The binder, a nanobody, covers a mostly helical surface on a bacterial carrier domain-containing protein. Glutamates line part of this surface, next to hydrophobic leucine, methionine and phenylalanine side chains.

Target sequence: MTNFEKIALLEEMMELGEGSLSEETVLADIEEWDSMAALSLIFLMSENFGKELKGPQIRKLKTIKDIIDIMV

Starting nanobody: QVQLQESGGGLVQPGGSLRLSCTASESLKRILRFGWYRQISGKERELVARIRRFGLKPDYSDSVKGRFTITRDNTKNTVYLQMNSLKRGDTAVYYCNAKEVDETSYREIWGQGTQVTVSS

Modelled complex:
């Protein structure tokens, strides 16, 4: 899965426009990055990557690149 | 290439129900979202309902909220639109739509449409 595809999934998950996110985007600056988005990310990681993302791991995420790096 | 096939349209009385189905020809893994759109005669195509692959809840147009329900069955590569409490104003051609992503681009895919007619 390319970084373009990973970013596209995150944009759709948060109901953001195409091309609105980049690797450098800070999660705290994204209004749509809330507790509901975190729940959606847990589901995304389980369904697409077979990983069980937990609360402590979510709290360590700071940028879109941090999320992309675990989408493996 | 993903292809979409709608079914389940037909003639129904006001207050009745129909269930539309949309089956994808391939796996849903590249699909970002599904939507149902409709075109009422003489009007532009409009969104009815949308379900995102990883979103928590579907979106509905105001005109169908509380009456229509979109659901997805990944085991059958199928998306459904349950239409309850149908009104004459719901008469339209209903189109299934999907948005997919490949390595470098987005693509929208449309079904051919299925007619829903609400008449006594």
């Amino acid at each position: 899965m390319t970084n373009f595809e990973k970013i596209a999934l995150l944009e759709e998950m948060m109901e953001l426009g195409e091309g609105s996110l980049s690797e450098e985007t800070v999660l705290a600056d994204i209004e749509e990055w809330d507790s509901m988005a975190a729940l959606s990310l847990i589901f995304l990681m389980s369904e697409n990557f077979g990983k069980e993302l937990k609360g402590p791991q979510i709290r360590k995420l700071k940028t879109i690149k941090d999320i992309i790096d675990i989408m493996v | 290439q993903v292809q979409l096939q709608e079914s389940g349209g037909g003639l129904v009385q006001p207050g009745g129900s129909l269930r539309l189905s949309c089956t994808a020809s391939e796996s849903l893994k590249r699909i970002l979202r599904f939507g149902w759109y409709r075109q009422i005669s003489g009007k532009e195509r409009e969104l009815v309902a949308r379900i995102r692959r990883f979103g928590l809840k579907p979106d509905y147009s105001d005109s169908v909220k509380g009456r229509f329900t979109i659901t997805r069955d990944n085991t059958k590569n199928t998306v459904y639109l349950q239409m309850n409490s149908l009104k004459r104003g719901d008469t339209a051609v209903y189109y299934c739509n999907a948005k997919e992503v490949d390595e470098t681009s987005y693509r929208e895919i449309w079904g051919q449409g299925t007619q829903v007619t609400v008449s006594s």

All structures and outcomes here come from computation, with nothing measured in the laboratory. Residues are numbered sequentially along each chain, not by an antibody scheme. Every mutation is in the binder, and each trial is compared with the baseline, the best design so far.

## Trial 1

How does changing tyrosine 106 to arginine affect affinity?

Prediction: No discernible effect, so the baseline stays. In CDR3, the tyrosine lies against target Phe4, Ala8 and Glu18 and hydrogen bonds to Glu11. The arginine cannot be placed reliably, so the contacts do not explain this tolerance.

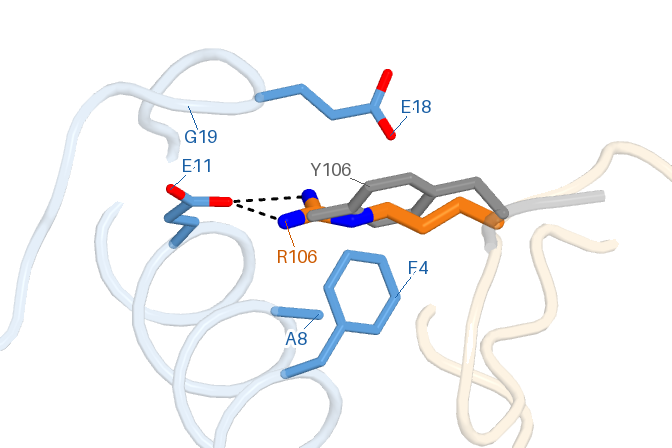
Binder tyrosine 106 (gray) to arginine (orange), with target Phe4, Ala8, Glu11 and Glu18 (blue). Only one of the repeated predictions is pictured each time, with dashes for its possible hydrogen bonds; a bond that most other predictions lack is treated as absent in the text.

## Trial 2

With arginine 33 to leucine and arginine 52 to lysine, does the binder become less sticky?

Prediction: Yes, less sticky, and both mutations are dropped. Arg33 in CDR1 forms a salt bridge with target Glu12, while Arg52 in CDR2 bridges to target Glu12 and Glu15. The variant's pose is uncertain, but removing one charge and shortening the other's reach plausibly disrupts this network.

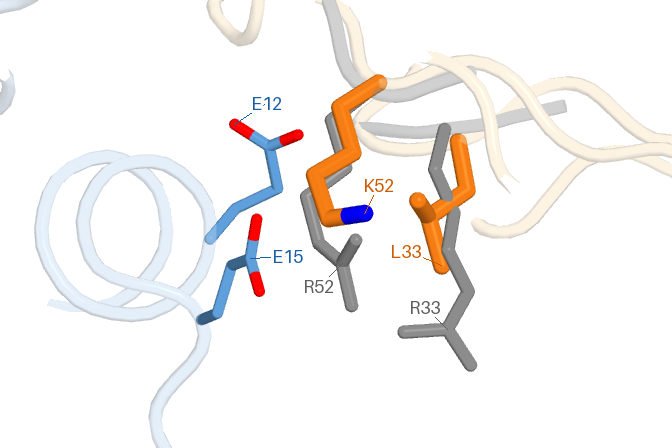
Arginine 33 to leucine and arginine 52 to lysine, with target Glu12 and Glu15.

## Trial 3

Any binding penalty from serine 105 to arginine?

Prediction: None, and no bonus either. Both side chains only graze target Phe4, which suggests that this CDR3 position contributes little. Serine stays.

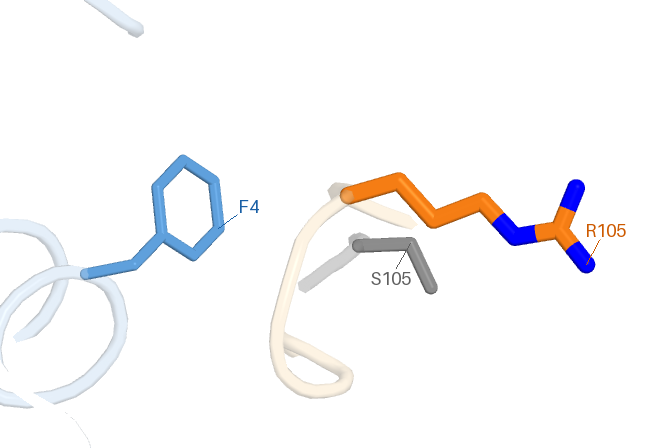
Serine 105 to arginine, with target Phe4.

## Trial 4

Gain, loss or no change from arginine 53 to tyrosine with tyrosine 106 to phenylalanine?

Prediction: No change, and neither is kept. Arg53 in CDR2 hydrogen bonds to target Asn48. Phenylalanine at 106 retains a ring but lacks the hydroxyl that bonds to target Glu11. Those bonds may be dispensable, though there is no dependable pose to confirm it.

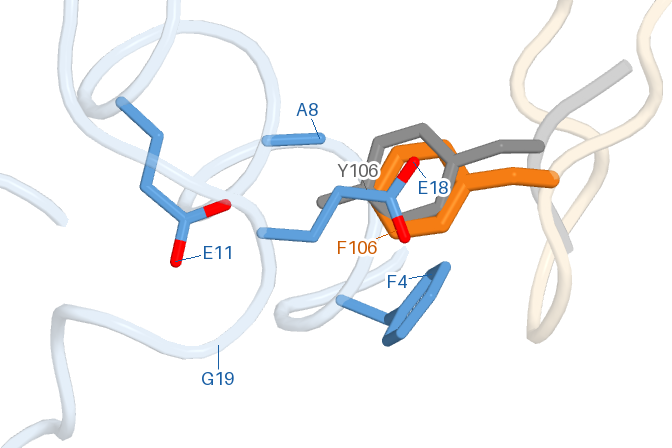
Tyrosine 106 to phenylalanine, with target Phe4, Ala8, Glu11 and Glu18.

## Trial 5

Good or bad for binding: serine 105 to methionine?

Prediction: Neither, so serine remains. It only brushes target Phe4, and the methionine's placement is unresolved. As with arginine here, the result fits a position on the fringe of the interface.

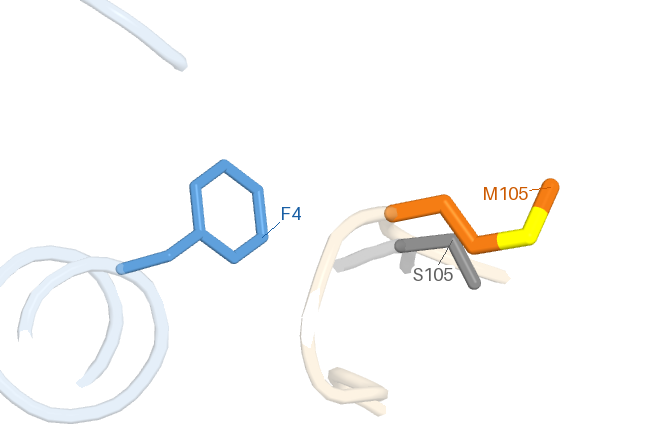
Serine 105 to methionine, with target Phe4.

## Trial 6

What do glycine 55 to arginine and leucine 56 to threonine do to affinity?

Prediction: Nothing discernible, and the baseline holds. In CDR2, Gly55 has no lasting contact, whereas arginine forms a salt bridge with target Glu15 and hydrogen bonds to the backbone of target Met13. Threonine, however, gives up the leucine's contact with target Met36. The gain and loss may cancel.

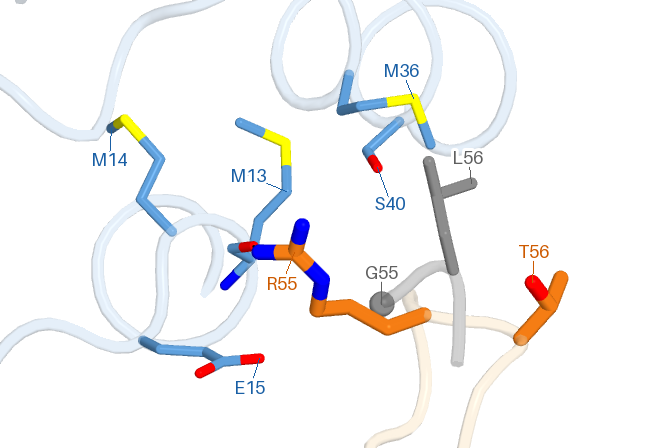
Glycine 55 to arginine and leucine 56 to threonine, with target Met13, Glu15 and Met36.

## Trial 7

Does arginine 53 to valine make the binder less sticky?

Prediction: No, it becomes stickier, and valine enters the baseline. The hydrogen bond to target Asn48 gives way to a glancing contact with target Phe43, while binder Arg52 gains a hydrogen bond to the backbone of target Glu12. A compact side chain may let the loop settle more favorably.

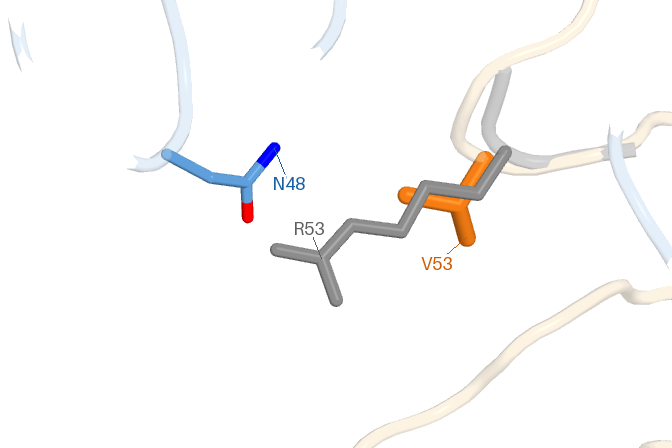
Arginine 53 to valine, with target Asn48.

## Trial 8

Is there a binding penalty from combining arginine 30 to serine, valine 53 to arginine, leucine 56 to valine and valine 101 to aspartate?

Prediction: Yes, a large one, and the set is discarded. In the baseline, binder Arg30 rests on target Met1 and Leu9, binder Leu56 skims target Met36, Leu39 and Ser40, and binder Val101 sits against target Phe4, Glu5 and Ala8. The variant has no trustworthy pose. It undoes the favorable change at 53, and aspartate could repel target Glu5, but no single cause is isolated.

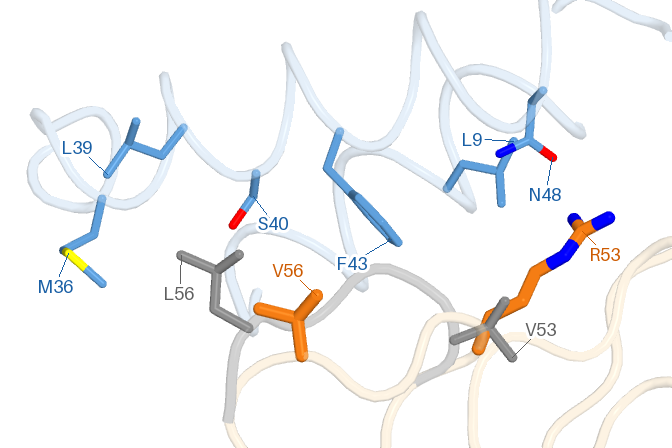
Leucine 56 to valine and valine 53 to arginine, overlaid on the baseline pose, with target Met36, Leu39, Phe43 and Asn48.

## Trial 9

Gain, loss or no change from arginine 33 to methionine, arginine 52 to valine, aspartate 102 to proline and serine 105 to glutamate?

Prediction: A large loss, so none is kept. The arginines pair with target Glu12 and, for Arg52, Glu15, whereas binder Asp102 and Ser105 hardly reach the target. The new contacts are uncertain. Losing the salt bridges is a likely cost, though proline's rigidity or the added glutamate could contribute.

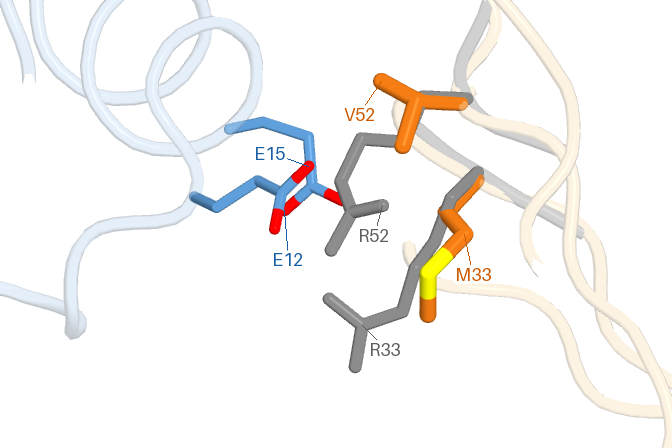
Arginine 52 to valine and arginine 33 to methionine, overlaid on the baseline pose, with target Glu12 and Glu15.

## Trial 10

Is valine 101 to arginine good or bad for binding?

Prediction: Bad, so valine stays. This CDR3 residue fits against target Phe4, Glu5 and Ala8. Arginine cannot be positioned with confidence, but it may be too long for the site, despite the nearby negative charge.

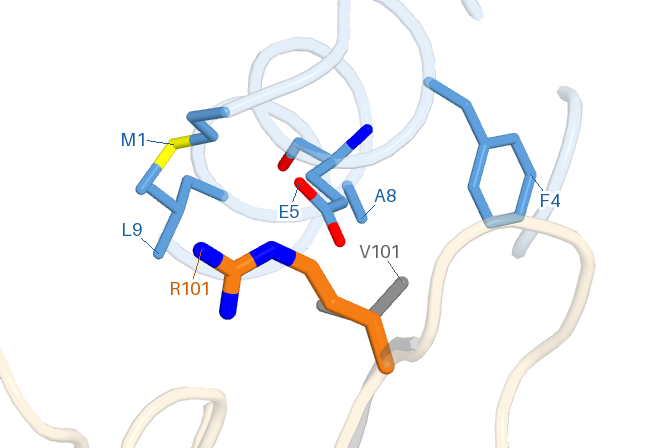
Valine 101 to arginine, with target Phe4, Glu5 and Ala8.

## Trial 11

How does affinity respond to phenylalanine 54 to glycine?

Prediction: It increases greatly, and glycine joins the baseline. The ring's contacts with target Leu9, Leu44 and Asn48 are replaced by a backbone hydrogen bond to target Ser40. Binder Val53 now nestles against target Leu9 and Glu12, and the backbone of binder Lys29 bonds to target Asn48.

Binder Asp59 also ceases to sit near the like-charged target Glu15, although target Glu12 loses its backbone bond to binder Arg52 and its salt bridge with binder Lys99. The ring, for all its contacts, may have been keeping CDR2 from a closer fit.

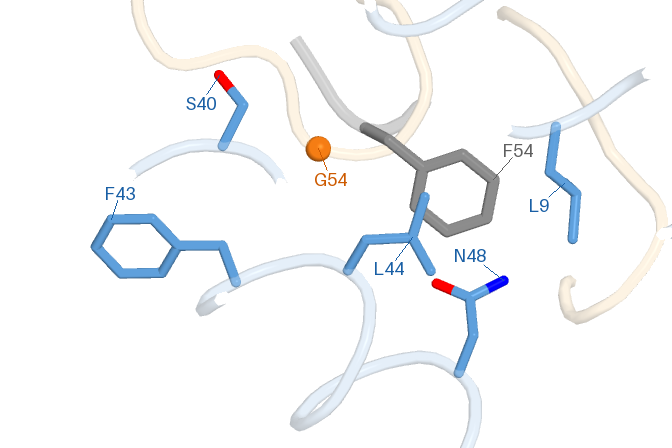
Phenylalanine 54 to glycine, with target Leu9, Ser40, Leu44 and Asn48.

## Trial 12

Is the binder less sticky with leucine 56 to isoleucine and glutamate 103 to glycine?

Prediction: No, it is stickier, and both carry forward. Isoleucine keeps the leucine's contacts with target Leu39 and Phe43 and adds Met36. Glycine preserves the backbone hydrogen bond to target Glu5, and binder Thr104 gains contact with target Phe4. Broader hydrophobic coverage, less negative charge, or both could account for the gain.

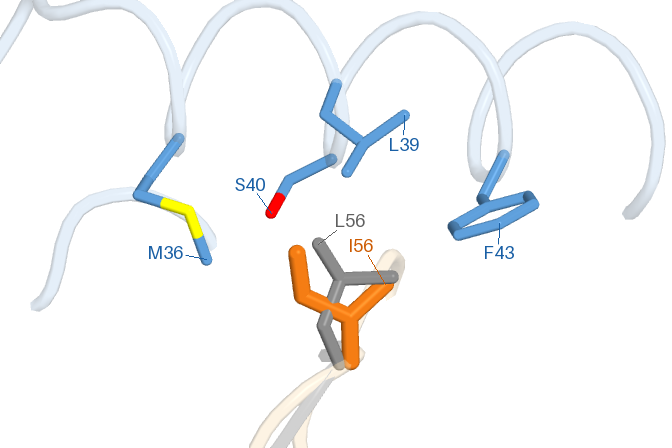
Leucine 56 to isoleucine, with target Met36, Leu39 and Phe43.

## Trial 13

Does valine 53 to methionine carry a binding penalty?

Prediction: Yes, a heavy one, so valine remains. By now it is nested among target Leu9, Glu12, Met13 and Leu44. Methionine keeps only Leu9 of these and reaches target Asn48, while binder Ile56 adds target Ser40. Both side chains at 53 are hydrophobic, so the short, branched shape probably matters.

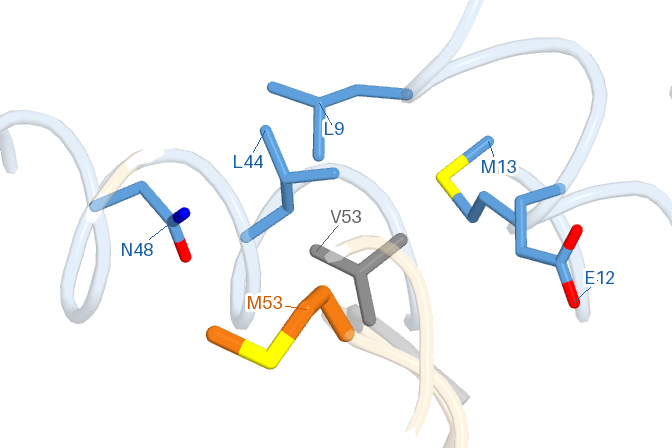
Valine 53 to methionine, with target Leu9, Glu12, Met13, Leu44 and Asn48.

## Trial 14

Gain, loss or no change from lysine 29 to isoleucine, glycine 55 to alanine, lysine 99 to arginine and aspartate 102 to arginine?

Prediction: A gain, and all four enter the baseline. Ile29 in CDR1 keeps the backbone bond to target Asn48 and adds hydrophobic contact with target Met1 and Phe49. Binder Ala55 grazes target Phe43, and binder Arg99 maintains the salt bridge with target Glu18.

Arginine at 102 scarcely meets target Glu5, but it removes a like charge from beside it. The binder's framework also engages, with Arg72 hydrogen bonding to target Asn48 and Asn74 to the backbone of target Glu47. No one mutation can be credited.

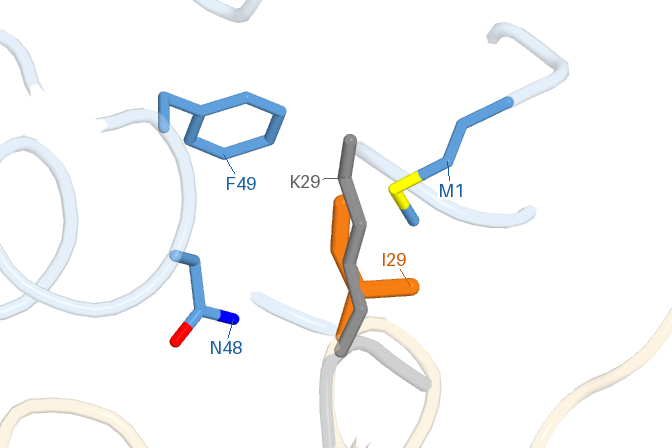
Lysine 29 to isoleucine, with target Met1, Asn48 and Phe49.

## Trial 15

Good or bad for binding: arginine 52 to tyrosine with threonine 104 to isoleucine?

Prediction: Bad, and the baseline stands. Tyrosine still leans on target Glu12 but cannot form the salt bridges with Glu12 and Glu15. Binder Ile29 also loses its backbone bond to target Asn48. Either residue at 104 contacts target Phe4, making position 52 the likelier cause.

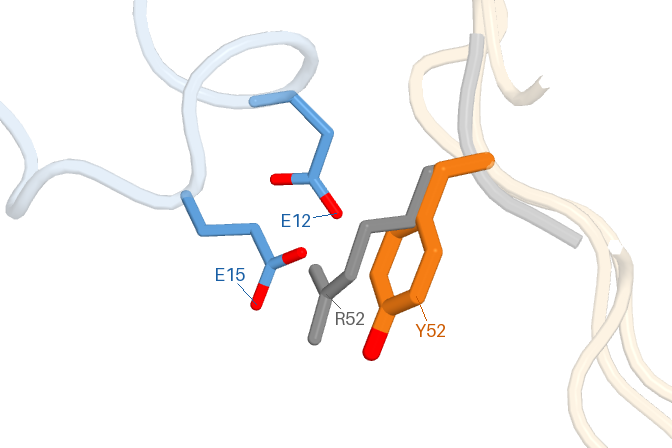
Arginine 52 to tyrosine, with target Glu12 and Glu15.

## Trial 16

What is the effect on affinity of valine 101 to methionine and arginine 102 to lysine?

Prediction: Affinity falls sharply, and neither is kept. Methionine retains target Glu5 and Ala8 but loses Phe4, while lysine, like arginine, only skims target Glu5. Binder Tyr106 comes away from target Phe4 and Ala8, and binder Asn74 loses a hydrogen bond to target Asn48. The longer side chain at 101 may be displacing CDR3.

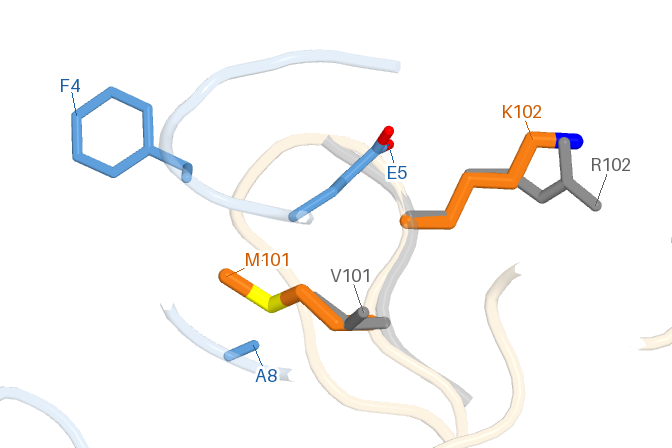
Valine 101 to methionine and arginine 102 to lysine, with target Phe4, Glu5 and Ala8.

## Trial 17

With arginine 52 to tyrosine alone, does the binder become less sticky?

Prediction: Yes, less sticky, so arginine stays. The salt bridges with target Glu12 and Glu15 give way to a faint contact with Glu12. Binder Ala55 gains contact with target Leu39 and takes over Gly54's backbone bond to target Ser40, but binder Val53 loses target Leu9 and binder Ile29 its bond to target Asn48. The arginine seems both to pair charges and to hold the loop in place.

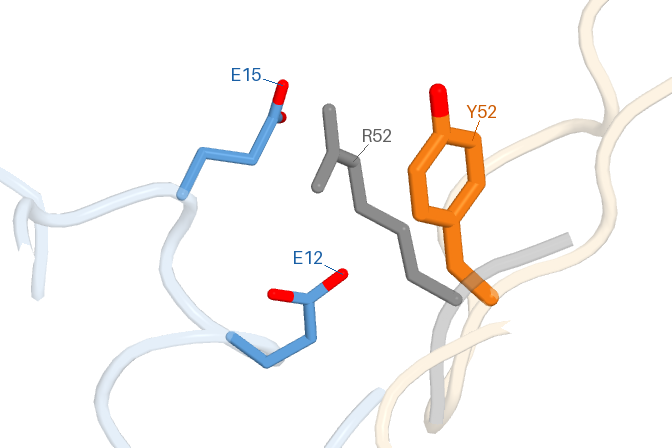
Arginine 52 to tyrosine, with target Glu12 and Glu15.

## Trial 18

Any binding penalty from arginine 99 to isoleucine and arginine 102 to histidine?

Prediction: Yes, a penalty, and both are dropped. Isoleucine forfeits the salt bridge with target Glu18, and binder Arg72 loses its bond to target Asn48. Position 102 stays in marginal contact with target Glu5, so the missing charge at 99 is the more plausible explanation.

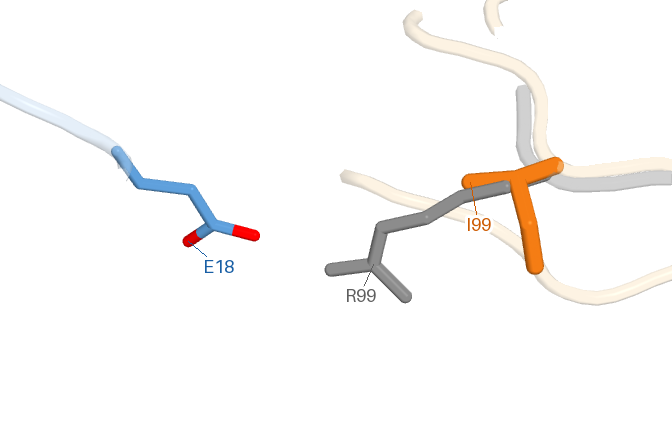
Arginine 99 to isoleucine, with target Glu18.

## The resulting design

The best design is the baseline set in trial 14, which also carries the mutations from trials 7, 11 and 12. It is predicted to bind far better than the starting nanobody, and its interface is modelled with confidence.

Final sequence: QVQLQESGGGLVQPGGSLRLSCTASESLIRILRFGWYRQISGKERELVARIRVGAIKPDYSDSVKGRFTITRDNTKNTVYLQMNSLKRGDTAVYYCNAREVRGTSYREIWGQGTQVTVSS

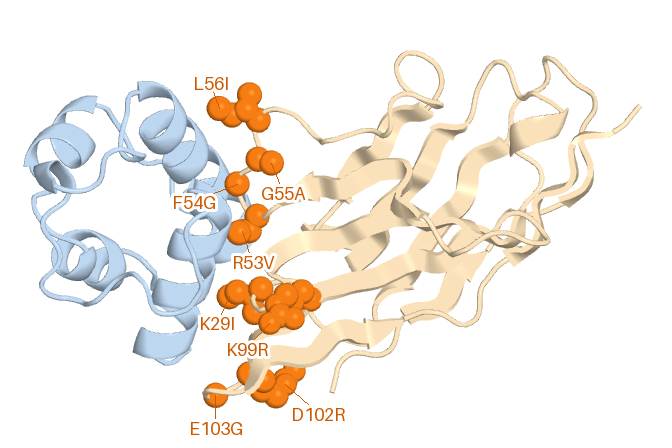
The whole final complex, with the target pale blue, the binder pale orange and side chains that differ from the start as orange spheres.

## What this target wants

The predictions favor positive charges facing the target's glutamates: binder Arg33 and Arg52 at the Glu12 and Glu15 patch, and arginine or lysine at binder position 99 opposite target Glu18.

Elsewhere they favor compact shapes. Valine at 53 fits among target Leu9, Met13 and Leu44, glycine at 54 lets the backbone bond to target Ser40, and valine at 101 suits target Phe4 and Ala8. Isoleucines at binder positions 29 and 56 extend the hydrophobic contact, and acidic side chains are gone from 102 and 103, though these changes are supported only in combination. Position 105 appears tolerant.

The predictions argue against uncharged replacements for the salt-bridging residues, a bulky ring at 54, and long side chains at 53 or 101, even hydrophobic ones.